The target is the bacterial antitoxin HicB.

Target sequence: MKELKYKNYRGSIEYSEEDKCLFGEVQDVPALILYEGQTLEELEADFRDAIDDYLELCAEKHYTPERPEAVVA

Starting minibinder: SEEARAIRKALKRMARELLAILYYIDEGKIRISPSTLSSLISRVERIARKVEGSAIAQRILESLRERLARLQ

Structure prediction before any mutation:
């Protein structure tokens, strides 16, 4: 099973029969960041957009975004 | 359908913001009025009902319920 990676975030790749699309969830963050697409290309684009939106929200609200690499210098 | 996809897109964006807000309230980092929080929660739930057969919508509702239980 492959995973998506962007700016040190990892995301799952799943398929939803109910929604008839690929979808996934960003791993290792407290926020729920979902993305979907009809193709793998669309899925990856939505994954990157969702992360960028999350980071922009955090910056705007002065939240500290959770990052999977928090323990690594 | 395209209509359901558009609804899910709006839902995902609203849920992302709401769940981040709930996380920071639980951490004691921010405060918002109870009426504002209640309005946000109601909007998310109302929109999710429009796609209630969706696995994506159910994942969002499940996460929302979990976070609200922690704030009790």
């Amino acid at each position: 099973m492959k995973e998506l990676k962007y700016k040190n975030y990892r995301g799952s790749i799943e398929y939803s029969e109910e929604d008839k699309c690929l979808f996934g969830e960003v791993q290792d963050v407290p926020a729920l960041i979902l993305y979907e697409g009809q193709t793998l290309e669309e899925l990856e684009a939505d994954f990157r957009d969702a992360i960028d939106d999350y980071l922009e929200l955090c910056a705007e609200k002065h939240y500290t975004p959770e990052r999977p690499e928090a323990v690594v210098a | 359908s395209e209509e359901a996809r558009a609804i899910r897109k709006a839902l995902k964006r609203m849920a992302r913001e709401l769940l981040a807000i709930l996380y920071y309230i639980d951490e004691g980092k921010i405060r918002i009025s109870p009426s504002t929080l209640s309005s946000l929660i109601s909007r998310v739930e109302r929109i999710a009902r429009k796609v209630e057969g969706s696995a994506i919508a159910q994942r969002i509702l499940e996460s929302l319920r979990e976070r609200l239980a922690r704030l009790q």

Every structure and every change in binding below is computed, not measured at the bench.

## Round 1: position 56

The edit is I to A at position 56, in binder helix 3. I56 nestles against target D19, F23 and E36, and its backbone hydrogen-bonds to D19. The edit appears to impair predicted binding. The variant cannot be placed reliably on the target, perhaps because alanine is too small to fill the site.

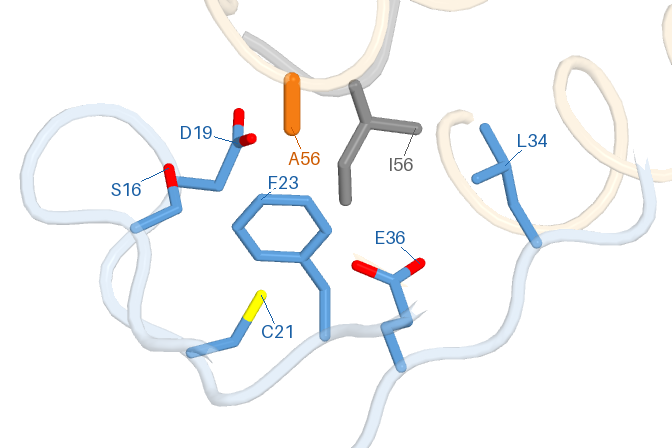
I to A at position 56, overlaid on the parent's pose near target D19, F23 and E36, with the old side chain gray, the new one orange and target residues blue. These views use one predicted model apiece and draw its polar contacts as dashes; some don't hold up in repeat predictions, and the text doesn't count them.

## Round 2: positions 9, 19, 30 and 55

The edits are K to R at 9, L to I at 19, I to L at 30 and A to N at 55. K9 has no stable partner, L19 touches target L32, I30 touches target Y63, and A55's backbone bonds to target D19. The variant is predicted to keep roughly the parent's affinity, and the parent stays. N55 adds a hydrogen bond to target S16 while L30 loosens from Y63, so gains and losses may cancel.

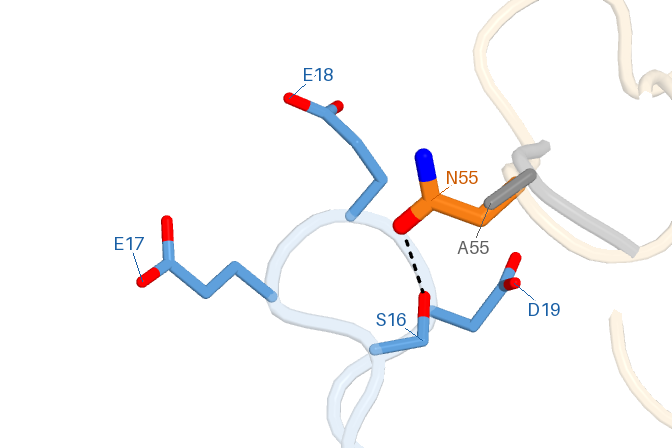
A to N at position 55, beside target S16, E18 and D19.

## Round 3: positions 23 and 55

The edits are Y to R at 23, in helix 1, and A to E at 55, in helix 3. Y23 rests on target P30 and hydrogen-bonds to target E66, while A55 offers its backbone to D19. By the model's reckoning, the variant is a stronger binder, and it becomes the parent.

R23 keeps P30 and forms a salt bridge with E66. E55 bonds to target S16, despite the like charge of nearby E18. N55 made that bond too, so the salt bridge is a tempting explanation, but neither edit is isolated.

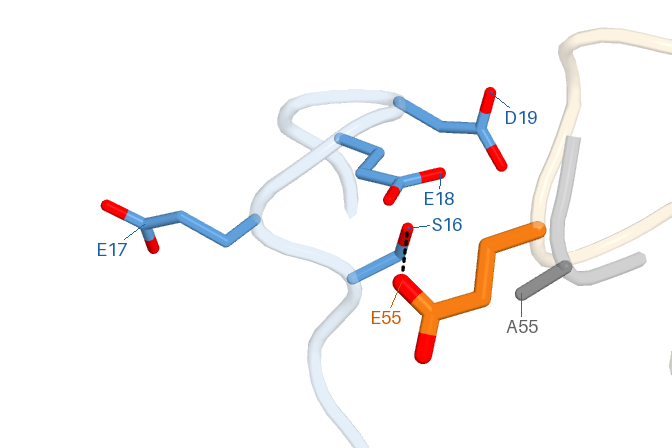
A to E at position 55, beside target S16, E18 and D19.

## Round 4: position 56

The edit is I to R at 56, where isoleucine now sits among target S16, D19, F23 and E36. The predicted outcome for binding is a steep decline. No dependable pose emerges, despite the acids nearby. Together with alanine, this suggests the site needs a well-fitting hydrophobic side chain.

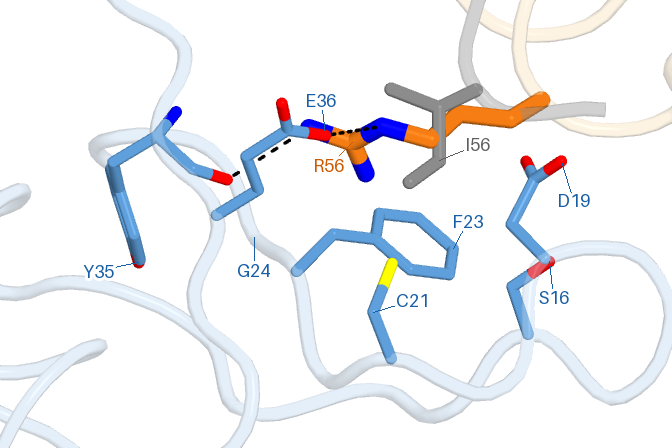
I to R at position 56, near target D19, F23 and E36.

## Round 5: position 62

The edit is E to R at 62, a helix 3 position with no lasting target contact. The mutant should bind more avidly, the model predicts, and it is carried forward. R62 finds no partner either, so contacts do not explain the gain. Added positive charge may suit this acidic target from a distance.

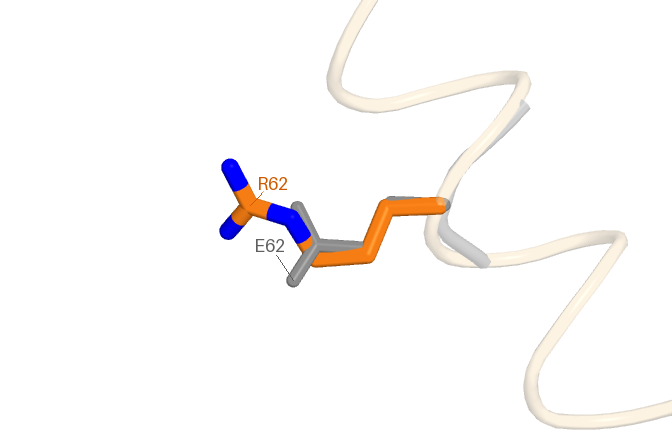
E to R at position 62, with no target residue close enough to draw.

## Round 6: positions 15, 21, 24 and 53

The edits are A to W at 15, I to A at 21, Y to H at 24 and G to N at 53. A15, I21 and G53 graze target L32, Y63 and E18, respectively. Y24 leans on target Y63 and bonds to the T64 backbone. The model says the edits greatly weaken the interface, and they are dropped.

H24 loses the T64 bond. W15 bonds to the L32 backbone, but binder R16 and L19 lose their hold on L32, possibly crowded out by the large ring.

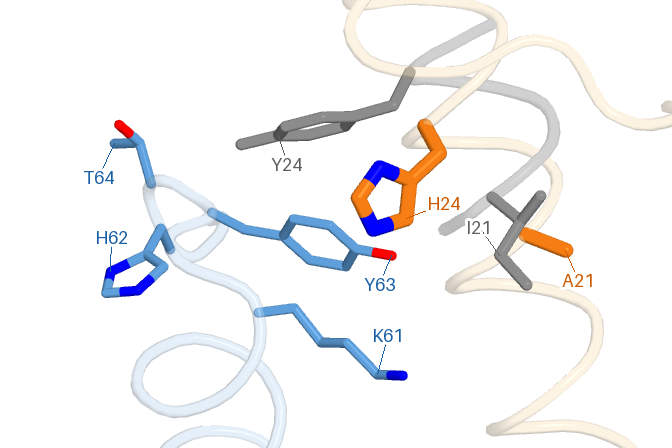
Y to H at position 24 and I to A at position 21, near target Y63 and T64.

## Round 7: positions 10 and 63

The edits are A to E at 10 and S to A at 63. A10 has no steady contact, and S63, in helix 3, hydrogen-bonds to target E25. The pair appears to impair predicted binding and is set aside. A63 trades that bond for contact with target L32, while E10 engages nothing. Either the lost bond or the extra negative charge could be responsible.

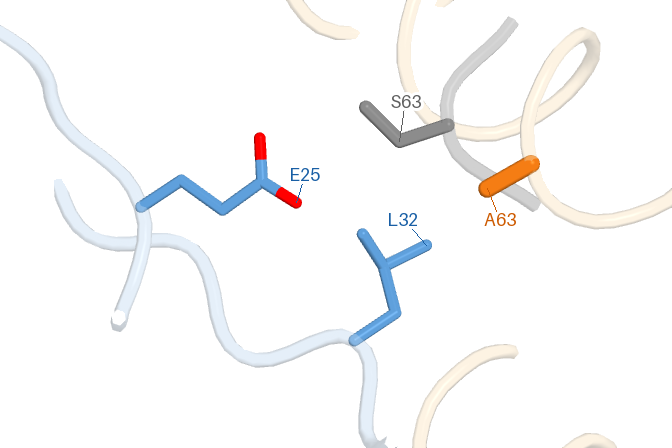
S to A at position 63, near target E25 and L32.

## Round 8: positions 13 and 55

The edits are R to E at 13 and E to I at 55. R13 pairs with target D53, and E55 bonds to target S16. The variant is expected to lose much affinity, so the parent stands. I55 touches target S16 and F23 but has no side-chain hydrogen bond. E13 loses the salt bridge and may be repelled by D53.

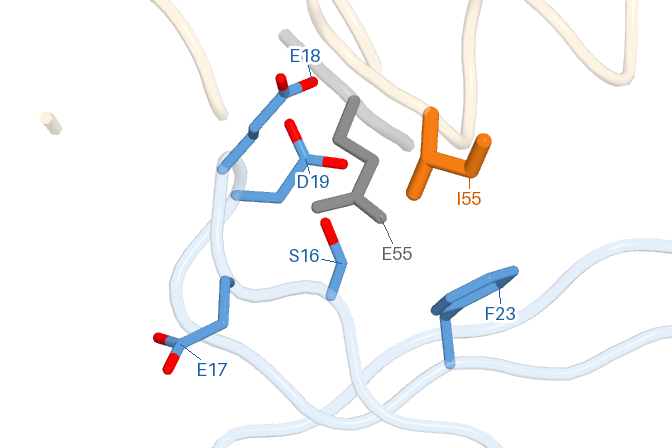
E to I at position 55, near target S16, D19 and F23.

## Round 9: positions 19, 20, 60 and 66

The edits are L to Y at 19 and A to L at 20 in helix 1, with I to V at 60 and E to R at 66 in helix 3. The first three touch target L32, Y63 and L34, respectively, and binder E66 has no firm contact. By the model's reckoning, this is a stronger binder, and all four edits enter the parent.

Y19 shifts to target P30, L20 spans L57 and Y63, V60 keeps L34, and R66 brushes E25. Fuller hydrophobic packing and more positive charge may both help.

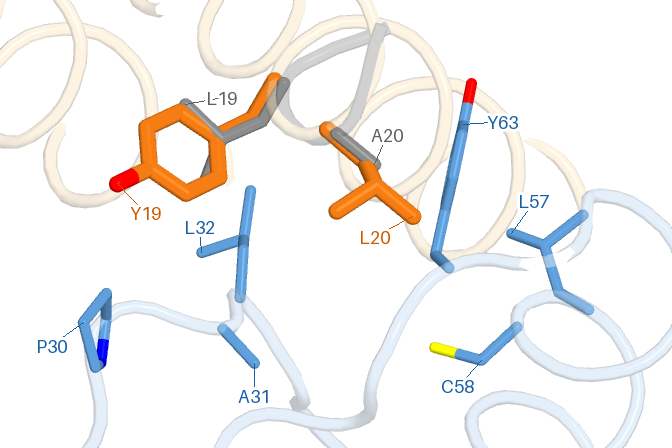
L to Y at position 19 and A to L at position 20, near target P30, L32, L57 and Y63.

## Round 10: positions 3 and 58

The edits are E to R at 3 and Q to S at 58, neither of which holds the target. The predicted outcome is essentially no change, and the parent stays. The new residues are equally unengaged. Apparently, adding positive charge does not always help.

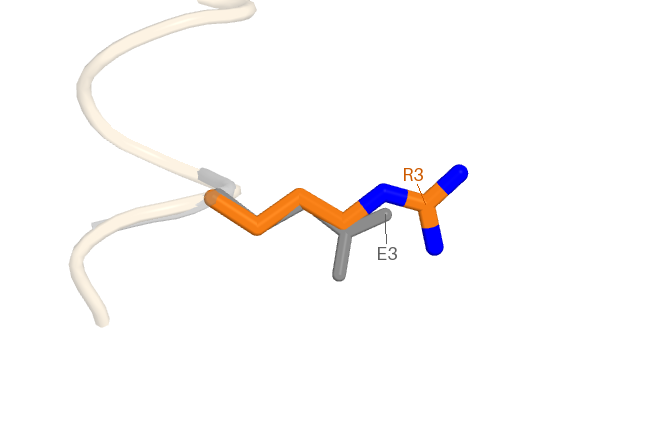
E to R at position 3, with no target residue close enough to draw.

## Round 11: positions 12 and 37

The edits are K to P at 12 and L to I at 37. K12 lies along target L34, Y35 and E36, forming a salt bridge with E36. L37, in helix 2, has no regular target contact. The mutant is predicted to bind far less avidly and is discarded. Its pose is uncertain. Proline is the likelier cause, since it removes the charge and tends to break helices.

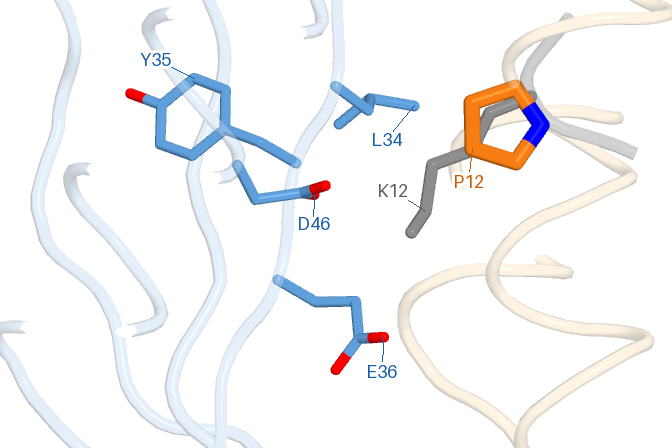
K to P at position 12, near target L34, Y35 and E36.

## Round 12: positions 8, 59, 64 and 67

The edits are R to Q at 8, R to L at 59, L to P at 64 and R to E at 67. R8 pairs with target D19 and E36, R59 with E14 and E25, and R67 with E25 and the backbone of V29 to A31. L64 touches target L32. The model says the edits severely weaken the interface, so none is kept. No trustworthy pose remains, plausibly because the arginines' salt bridges vanish while a proline enters helix 3.

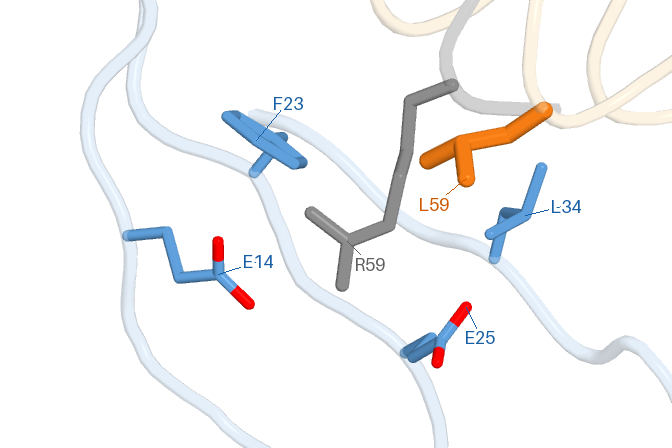
R to L at position 59, near target E14, F23 and E25.

## Round 13: positions 24 and 32

The edits are Y to K at 24 and I to V at 32. Y24 holds target Y63 and the T64 backbone, while I32, in a loop, has no settled contact. The pair appears to impair predicted binding and is dropped. K24 retains Y63 but, like histidine, misses T64, hinting that this bond matters.

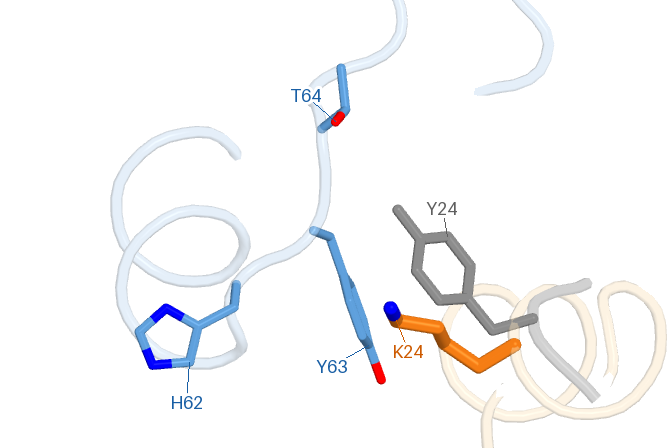
Y to K at position 24, near target Y63 and T64.

## Round 14: positions 15 and 67

The edits are A to G at 15 and R to Q at 67. A15 skims target L32, and R67 ties target E25 to the V29 to A31 loop. The variant is expected to lose affinity, and the parent stands. Neither new residue keeps a contact. Glutamine probably lacks the necessary reach and charge, and glycine may loosen helix 1.

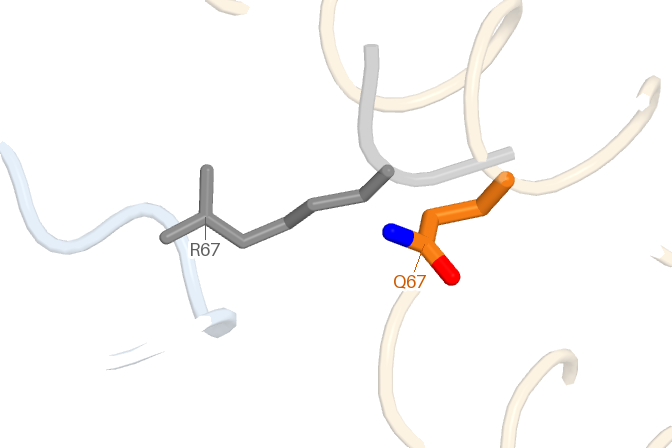
R to Q at position 67, with the old binder overlaid on the new pose and no target residue close enough to draw.

## Round 15: position 63

The edit is S to A at 63, this time alone. The serine still bonds to target E25. By the model's reckoning, the variant is about as good a binder as the parent, which stays. A63 lightly contacts target E25, L32 and L34, so the bond seems dispensable. That points toward E10 in round 7, although the parent has since changed.

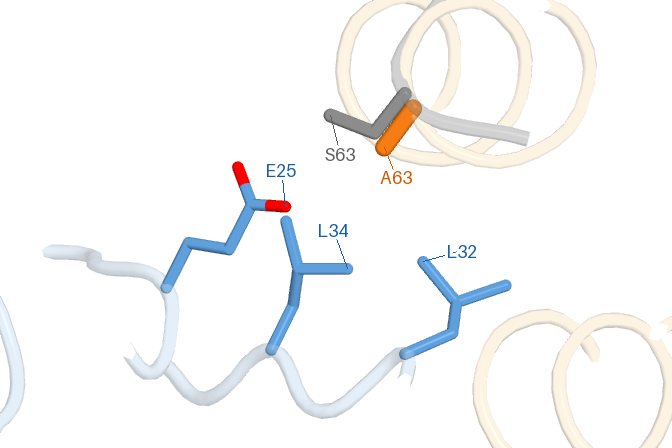
S to A at position 63, near target E25, L32 and L34.

## Round 16: positions 24 and 67

The edits are Y to F at 24 and R to F at 67. Y24 bonds to the target's T64 backbone, and R67 to E25 and the loop around P30. The predicted outcome is a decline, and the edits are dropped. F24 touches target K61 and Y63 but has no hydroxyl for T64, while F67 makes no steady contact. Hydrophobic rings seem poor substitutes for these polar links.

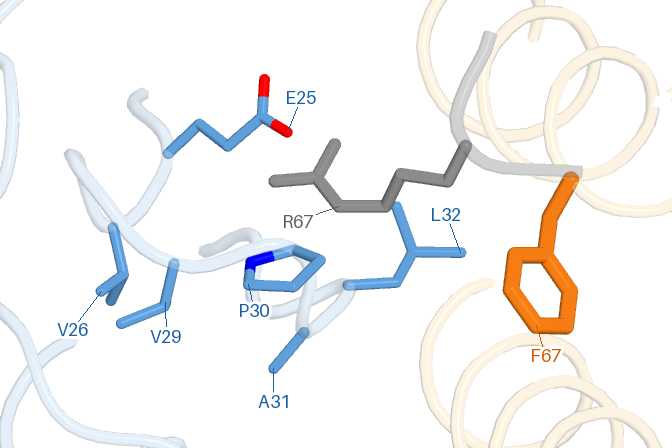
R to F at position 67, near target E25, V29, P30 and A31.

## What the predictions favor

The best design comes from round 9 and carries the edits of rounds 3, 5 and 9. It has a confidently modelled interface and is predicted to bind far better than the start.

Final sequence: SEEARAIRKALKRMARELYLILRYIDEGKIRISPSTLSSLISRVERIARKVEGSEIAQRVLRSLRRRLARLQ

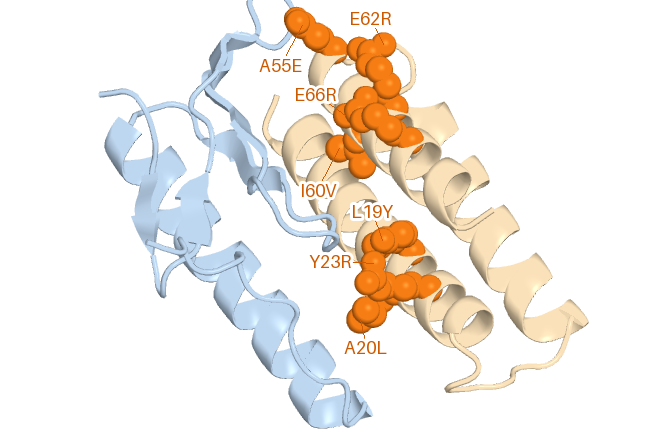
The final complex, with the target pale blue, the binder pale orange and side chains that differ from the start as orange spheres.

The predictions favor hydrophobic contacts flanked by basic residues. The clearest preference is for isoleucine at binder 56, against target F23. Binder Y19, L20, V60 and L64 cover target P30, L57 and Y63, L34, and L32, respectively. Binder R8, K12, R23, R59 and R67 meet the target's acids E14, D19, E25, E36 and E66, and arginine at 62 helps without direct contact.

Binder S54 and the backbone at 55 and 56 hydrogen-bond to target D19, and E55 to S16. Y24 and R67 grip the target's backbone, and every replacement of either fares worse, though always alongside other edits. Serine at 63 is optional.

The predictions argue against alanine or arginine at 56. With less certainty, they also disfavor prolines in the contacting helices, a bulky residue at 15, new acids in helix 1, and removal of the salt-bridging basic residues.